# Reading an antibody interface on 3-hydroxyacyl-ACP dehydratase

The target is 3-hydroxyacyl-ACP dehydratase from Chitinophagaceae: MLQENILELVPQRPPFLMIDGVLASDDKKTVTSFIIKEDNILVKDGKFSEAGLIENIAQTAAARAGVTALRKNKPVAIGYIAAVQNLEIIALPEVNNTIHTEITADNEILNVLLISGTATCNGKLLAKCNMKIFIDQNKKPQT

The starting binder is an antibody Fv: VH: EVQLVQSGAEVKKPGASVKVSCKASGYTDTRSAVHWVRQAPGQGLEWMGRINLYSGNTNYAQKFQGRVTMTRDTSISTAYMELSRLRSDDTAVYYCARRASKYWGQGTLVTVSS VL: QSVLTQPPSVSEAPRQRVTISCSGSSSNIIYTAVHWYQQLPGKAPKLLIYYNDDRAAGVSDRFSGSKSGTSASLAISGLQSEDEADYYCAAVHENGYYTVFGGGTKLTVL

Folding the sequences together gives this model.
Amino acid sequence: MLQENILELVPQRPPFLMIDGVLASDDKKTVTSFIIKEDNILVKDGKFSEAGLIENIAQTAAARAGVTALRKNKPVAIGYIAAVQNLEIIALPEVNNTIHTEITADNEILNVLLISGTATCNGKLLAKCNMKIFIDQNKKPQT
Amino acid sequence: EVQLVQSGAEVKKPGASVKVSCKASGYTDTRSAVHWVRQAPGQGLEWMGRINLYSGNTNYAQKFQGRVTMTRDTSISTAYMELSRLRSDDTAVYYCARRASKYWGQGTLVTVSS
Amino acid sequence: QSVLTQPPSVSEAPRQRVTISCSGSSSNIIYTAVHWYQQLPGKAPKLLIYYNDDRAAGVSDRFSGSKSGTSASLAISGLQSEDEADYYCAAVHENGYYTVFGGGTKLTVL
């Protein structure tokens, strides 16, 4: 599949968009890529912030939901971060590096998605966490 | 359902430029991207680049950087690919594709001969 | 940089099963899913399989995809003469912007 436009997959828009594209998505895992640019709003002193990494992981989960919605020919739903647990920040990546983020869909109970997420750069771990994401099935991004 | 209609075949001389159009009809979404893929006679598919229809931002394959320009006019649902400084090995069928390659144009034959 | 390698041709008898391989020349394919296209003679490419193993709408369940490590496969069961075509694998480059096609495989049904 030629690379999907990320704007079809997630409700976030510039300057709050913290993923560039989906590299893979199957029934358990989704992988995204993101090039950190100097003018990114979550860059400080040439490095992508902790908040940036957390948002990048959360938007990877949103992209997974977006891929699933497009497969089923349905609108992309809005999700909210309900909790971040077991957060470990090993390093903050510098501008002009590409990060790869993998999420695993651990469980879904009602409208709550439980994921495990990791962000890496050049094969080295940057951050990992667990997230609870509420999916609002009644609210949809403008189409 | 989306139908992509491309401009007609063209014959060009080496050193000239060609501009191929790709018009979408039916359902259109400015959040979509348009990809350009070419195929030389008897050869495989070669990705040239893409344009984000929302922002106008482009990404080009390194081979074409400096020779290709991709643009769009959202008011008429049309994307364009322009290739300059044509050579005989640019002879190919040029395709546009939308919605992550769900929809393809019919192809435009560009022949470069002296 | 990334290269996807496919056999130039495969052939098999009607009603049999064939597989077409696609392998990466670098570790980049570890991060990315593989997609498959069918191109009938004189036609534009058609998406068959995306994200390794999902069939596109309207594609027969005789077509299946899989990926293991740096190698992916397209399998076609119950071969029919209408399956004679060129088949391409593709993947998004690990930078998220570029697409790479394999060289293509010509399928002949004998």

Binder residues are labelled HC (heavy chain) or LC (light chain) and numbered sequentially along each chain; unlabelled residues belong to the target. Every structure and binding effect described here comes from computation, not experiment.

The site includes the target's N-terminal loop, Met1 to Asn5, and the helical residues Leu7 and Glu8 just beyond it. It continues across a strand, Val22 to Ser25, with helical Val67 and Arg71 and strand residue His100 also taking part. Each mutant is compared with the parent, the best design so far.

## HC S32Y

Q: What happens when tyrosine replaces this small CDR-H1 serine?

A: HC S32Y ranks worse, and the parent stays. HC Ser32 makes a backbone hydrogen bond to Asn5 and rests against Glu8. The mutant's structure is too uncertain to read, so its contacts cannot explain the result.

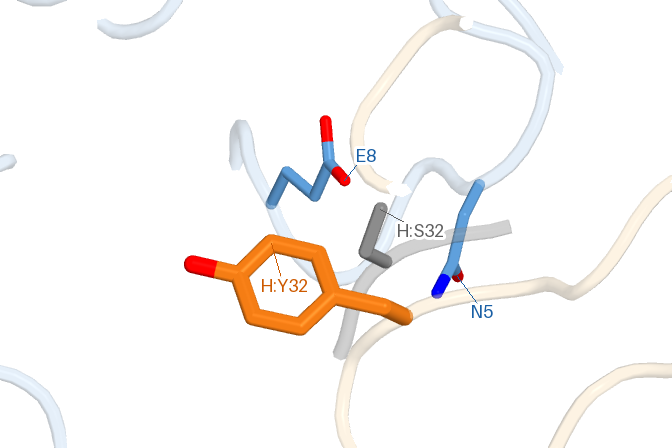
HC S32Y near Asn5 and Glu8, with the old side chain in gray, the new one in orange and target residues in blue. These views use one predicted model apiece and draw its polar contacts as dashes; the text follows the consensus of the predictions, so the two can differ.

## HC N52D

Q: How does an acid compare with an amide in CDR-H2?

A: HC N52D is predicted to stabilize the complex and becomes the parent. Both side chains hydrogen-bond to Asn5. Aspartate is about the size of asparagine, and its charged carboxylate may be a better acceptor for the target's amide.

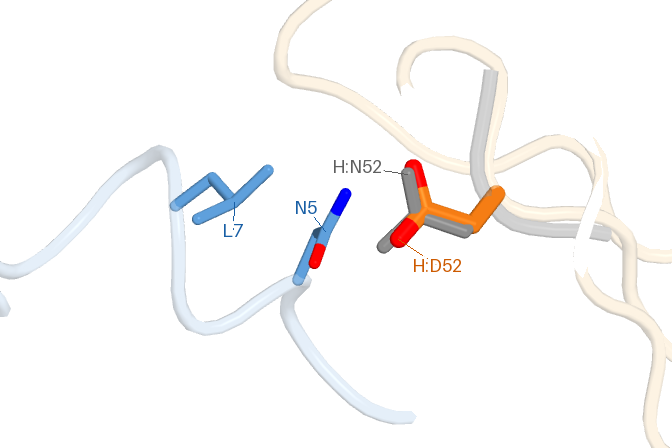
HC N52D with target residues Asn5 and Leu7.

## LC Y31R

Q: What does arginine do in place of this CDR-L1 tyrosine?

A: LC Y31R ranks better and is carried forward with HC N52D. Old and new side chains both lie against His100. Elsewhere, LC Tyr51 gains contact with Met1 and Arg71, while HC His35 stops packing against Gln3 and LC Thr32 against Leu23. A flexible, charged side chain may suit this spot, though the local contacts give no clear reason.

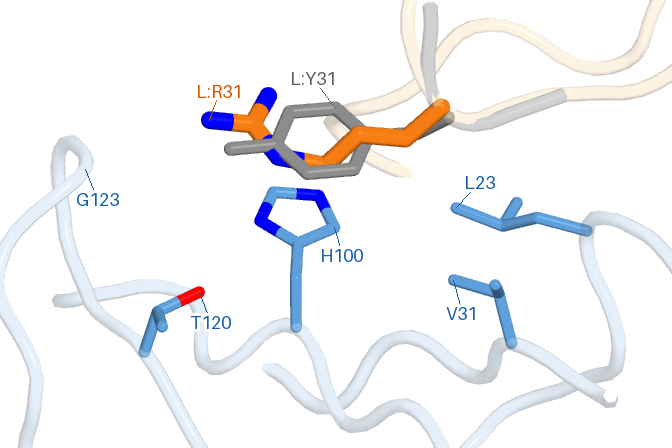
LC Y31R with Leu23, Val31, His100, Thr120 and Gly123 of the target.

## LC Y97E

Q: What follows from trading a CDR-L3 ring for a negative charge?

A: LC Y97E ranks about level with the parent and is not kept. In this parent, LC Tyr97 only grazes Gln3. Glutamate reaches Ile35 instead, while LC Tyr51 loses its contact with Arg71. The ring appears to contribute little here.

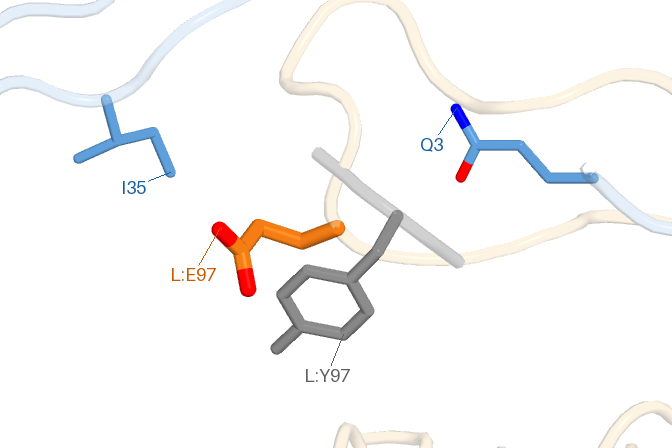
LC Y97E beside Gln3 and Ile35.

## LC A33T

Q: How does threonine fare in place of alanine in CDR-L1?

A: LC A33T is predicted to destabilize the complex greatly and is dropped. Both residues form a backbone-to-backbone hydrogen bond with Leu23 and sit against Ala24, although LC Tyr51 loses Met1 in the mutant. These contacts hardly account for so large an effect. Backbones this close may leave too little room for a branched side chain.

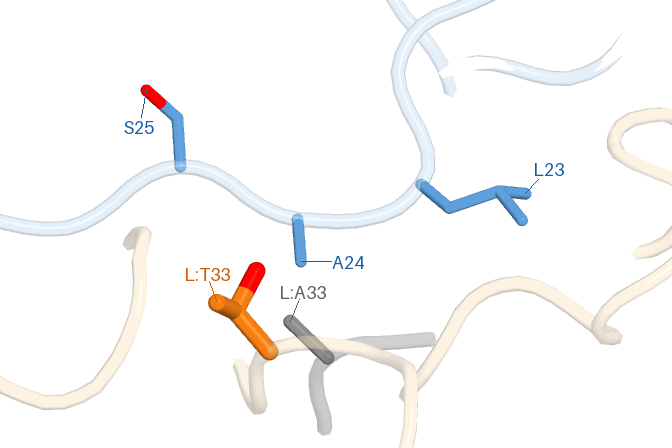
LC A33T at the target's Leu23, Ala24 and Ser25.

## LC R31F

Q: What if this CDR-L1 position takes phenylalanine?

A: The LC R31F mutant ranks worse, so arginine remains. Phenylalanine gives up the His100 contact and only brushes Leu23, Ala24 and Val31. LC Thr32 regains its packing on Leu23, but LC Tyr51 loses Arg71. Tyrosine and phenylalanine both trail arginine, which suggests that this position prefers a flexible polar side chain to a ring.

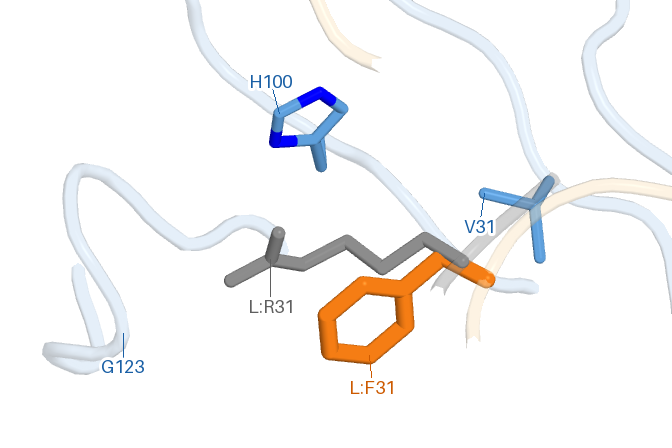
LC R31F with Val31, His100 and Gly123 of the target.

## HC S32H

Q: How does histidine compare with the CDR-H1 serine?

A: HC S32H leaves the ranking essentially unchanged, and serine stays. The backbone hydrogen bond to Asn5 gives way to packing against Glu8, and LC Tyr51 loses Arg71. The gain and losses may roughly cancel.

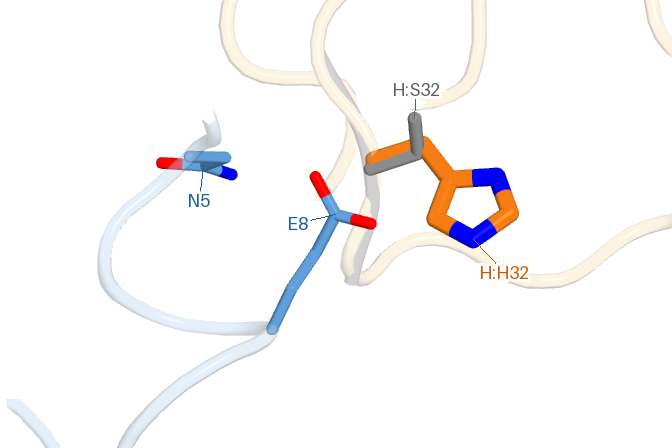
HC S32H near Asn5 and Glu8.

## HC D52F

Q: What is the effect of a hydrophobic ring at this CDR-H2 position?

A: HC D52F ranks far worse and is discarded. Phenylalanine touches Asn5 but cannot hydrogen-bond to it as aspartate does. LC Tyr51 also loses Met1, and added packing on Gln3 and Leu23 elsewhere does not compensate. Taken with the asparagine result, this suggests that Asn5 needs a compact polar partner.

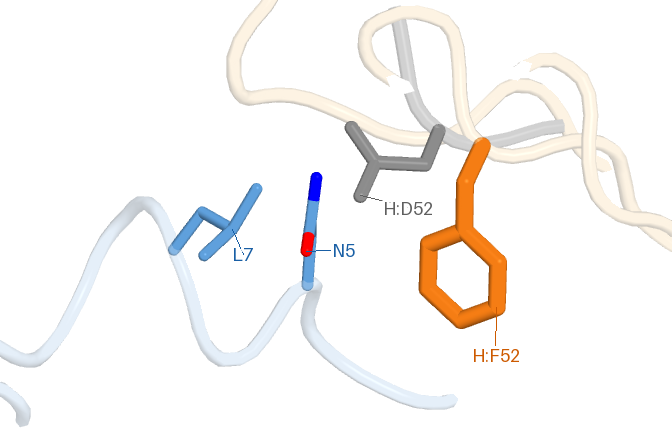
HC D52F with Asn5 and Leu7.

## HC A97L

Q: What does a larger hydrophobic residue do at the base of CDR-H3?

A: HC A97L has no clear effect on predicted stability and is not adopted. Leucine, like alanine, makes only marginal contact with Leu2. HC Ser101 and HC Trp104 stop packing against Leu2, LC Tyr51 loses Met1, and LC Thr32 gains Leu23. The extra bulk seems to rearrange contacts without improving the fit.

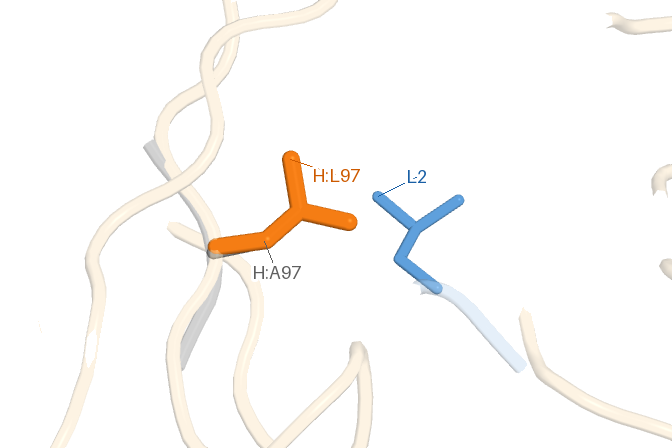
HC A97L next to Leu2.

## HC S32Y

Q: How does this replacement behave in a parent carrying HC N52D/LC Y31R?

A: Here HC S32Y ranks about the same as the parent, which is retained. Like histidine, tyrosine leans on Glu8, while the backbone bond to Asn5 and the LC Tyr51 contact with Arg71 disappear. The earlier, worse result may reflect the different background or that mutant's uncertain structure.

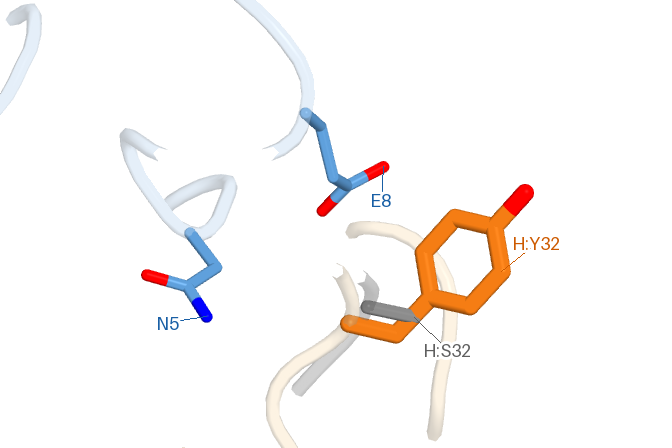
HC S32Y shown with Asn5 and Glu8.

## LC Y51L

Q: What happens when leucine stands in for this CDR-L2 tyrosine?

A: A large destabilization is predicted for LC Y51L, so tyrosine stays. Its ring lies against Met1, Val22, Ala24, Ser25, Val67 and Arg71, and the residue hydrogen-bonds to Glu4. Leucine only skims Ser25, Val67 and Arg71. The bond from HC Asp52 to Asn5 also goes, although LC Thr32 gains Leu23. Leucine probably lacks both the broad face and the polar tip that this patch needs.

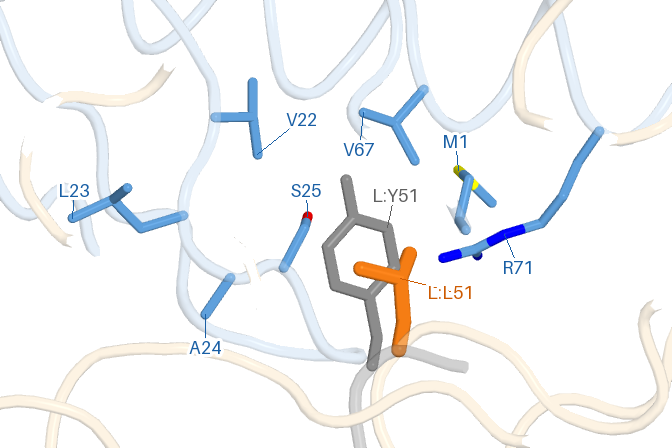
LC Y51L among Met1, Val22, Leu23, Ala24, Ser25, Val67 and Arg71.

## HC S32N

Q: What does an amide do in place of the CDR-H1 serine?

A: HC S32N ranks much like the parent and is left behind. Asparagine keeps the backbone bond to Asn5 and adds a hydrogen bond to Glu8, while LC Tyr51 loses Arg71. An extra hydrogen bond need not help, perhaps because water serves Glu8 equally well.

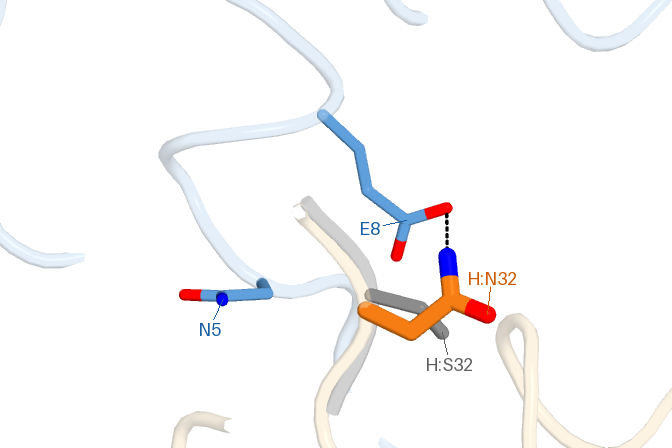
HC S32N beside Asn5 and Glu8.

## HC R50N

Q: How does a shorter, neutral residue compare with this CDR-H2 arginine?

A: HC R50N ranks worse and is not kept. Arginine lightly touches Gln3, Glu4 and Asn5, whereas asparagine just reaches Gln3. HC Ser101 loses its hydrogen bond to the Leu2 backbone, and LC Tyr51 loses Met1. Arginine may support the surrounding contacts, or offer a favorable charge near Glu4.

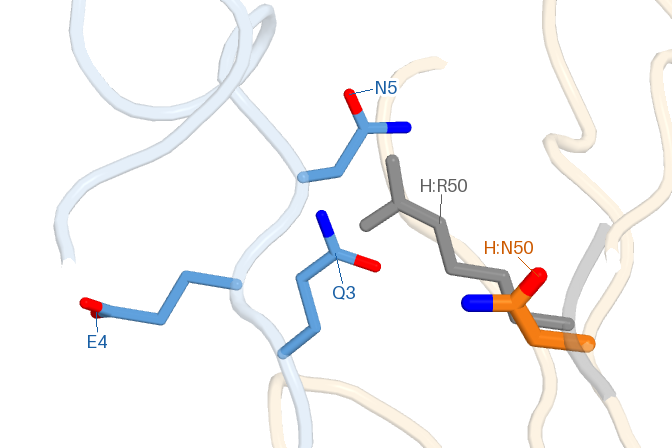
HC R50N with Gln3, Glu4 and Asn5.

## LC V92S

Q: What does serine do in place of valine in CDR-L3?

A: LC V92S is predicted to destabilize the complex, and valine remains. Valine fits against Gln3 and Leu23, which serine scarcely reaches. LC Thr32 gains Leu23 and LC Tyr51 loses Arg71. The smaller, polar side chain probably leaves this space underfilled.

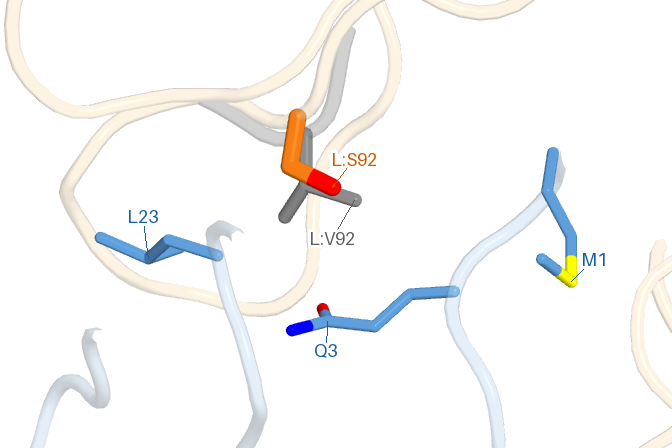
LC V92S with Met1, Gln3 and Leu23.

## What this target wants from a binder

The best design carries HC N52D/LC Y31R, ranks far better than the start, and has a confidently predicted interface: VH: EVQLVQSGAEVKKPGASVKVSCKASGYTDTRSAVHWVRQAPGQGLEWMGRIDLYSGNTNYAQKFQGRVTMTRDTSISTAYMELSRLRSDDTAVYYCARRASKYWGQGTLVTVSS VL: QSVLTQPPSVSEAPRQRVTISCSGSSSNIIRTAVHWYQQLPGKAPKLLIYYNDDRAAGVSDRFSGSKSGTSASLAISGLQSEDEADYYCAAVHENGYYTVFGGGTKLTVL

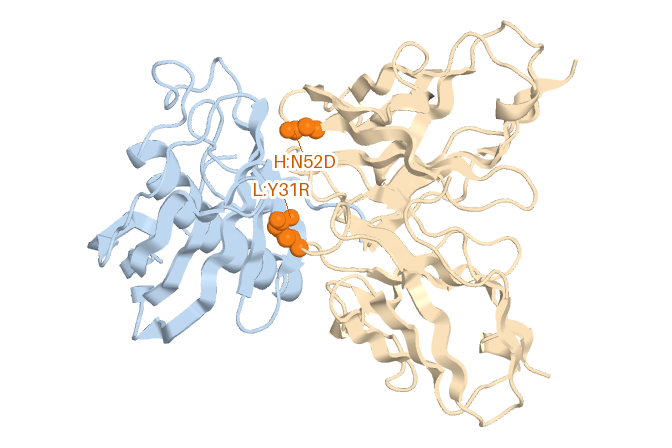
The final complex, with the target in pale blue, the binder in pale orange and the side chains changed from the start as orange spheres.

The modelled interface encloses the target's N-terminus. LC His35 and LC Tyr37 hydrogen-bond to its backbone, while HC His35, HC Val37, HC Ser101 and HC Trp104 surround Leu2. Nearby, LC Asp54 forms a salt bridge with Arg71. Apart from noting these contacts, the predictions leave those positions untested.

The predictions favor tyrosine at LC 51 to cover the strand and helix, a small alanine at LC 33 where the backbones meet, and hydrophobic valine at LC 92 against Leu23. They also favor a compact acceptor at HC 52 for Asn5, with aspartate the best tried, and arginine at both LC 31 and HC 50.

On the improved parent, the replacements tried at HC 32, HC 97 and LC 97 make little predicted difference. The changes to avoid, by these predictions, are branching at LC 33, phenylalanine at HC 52, rings at LC 31, and smaller side chains at LC 51, LC 92 or HC 50.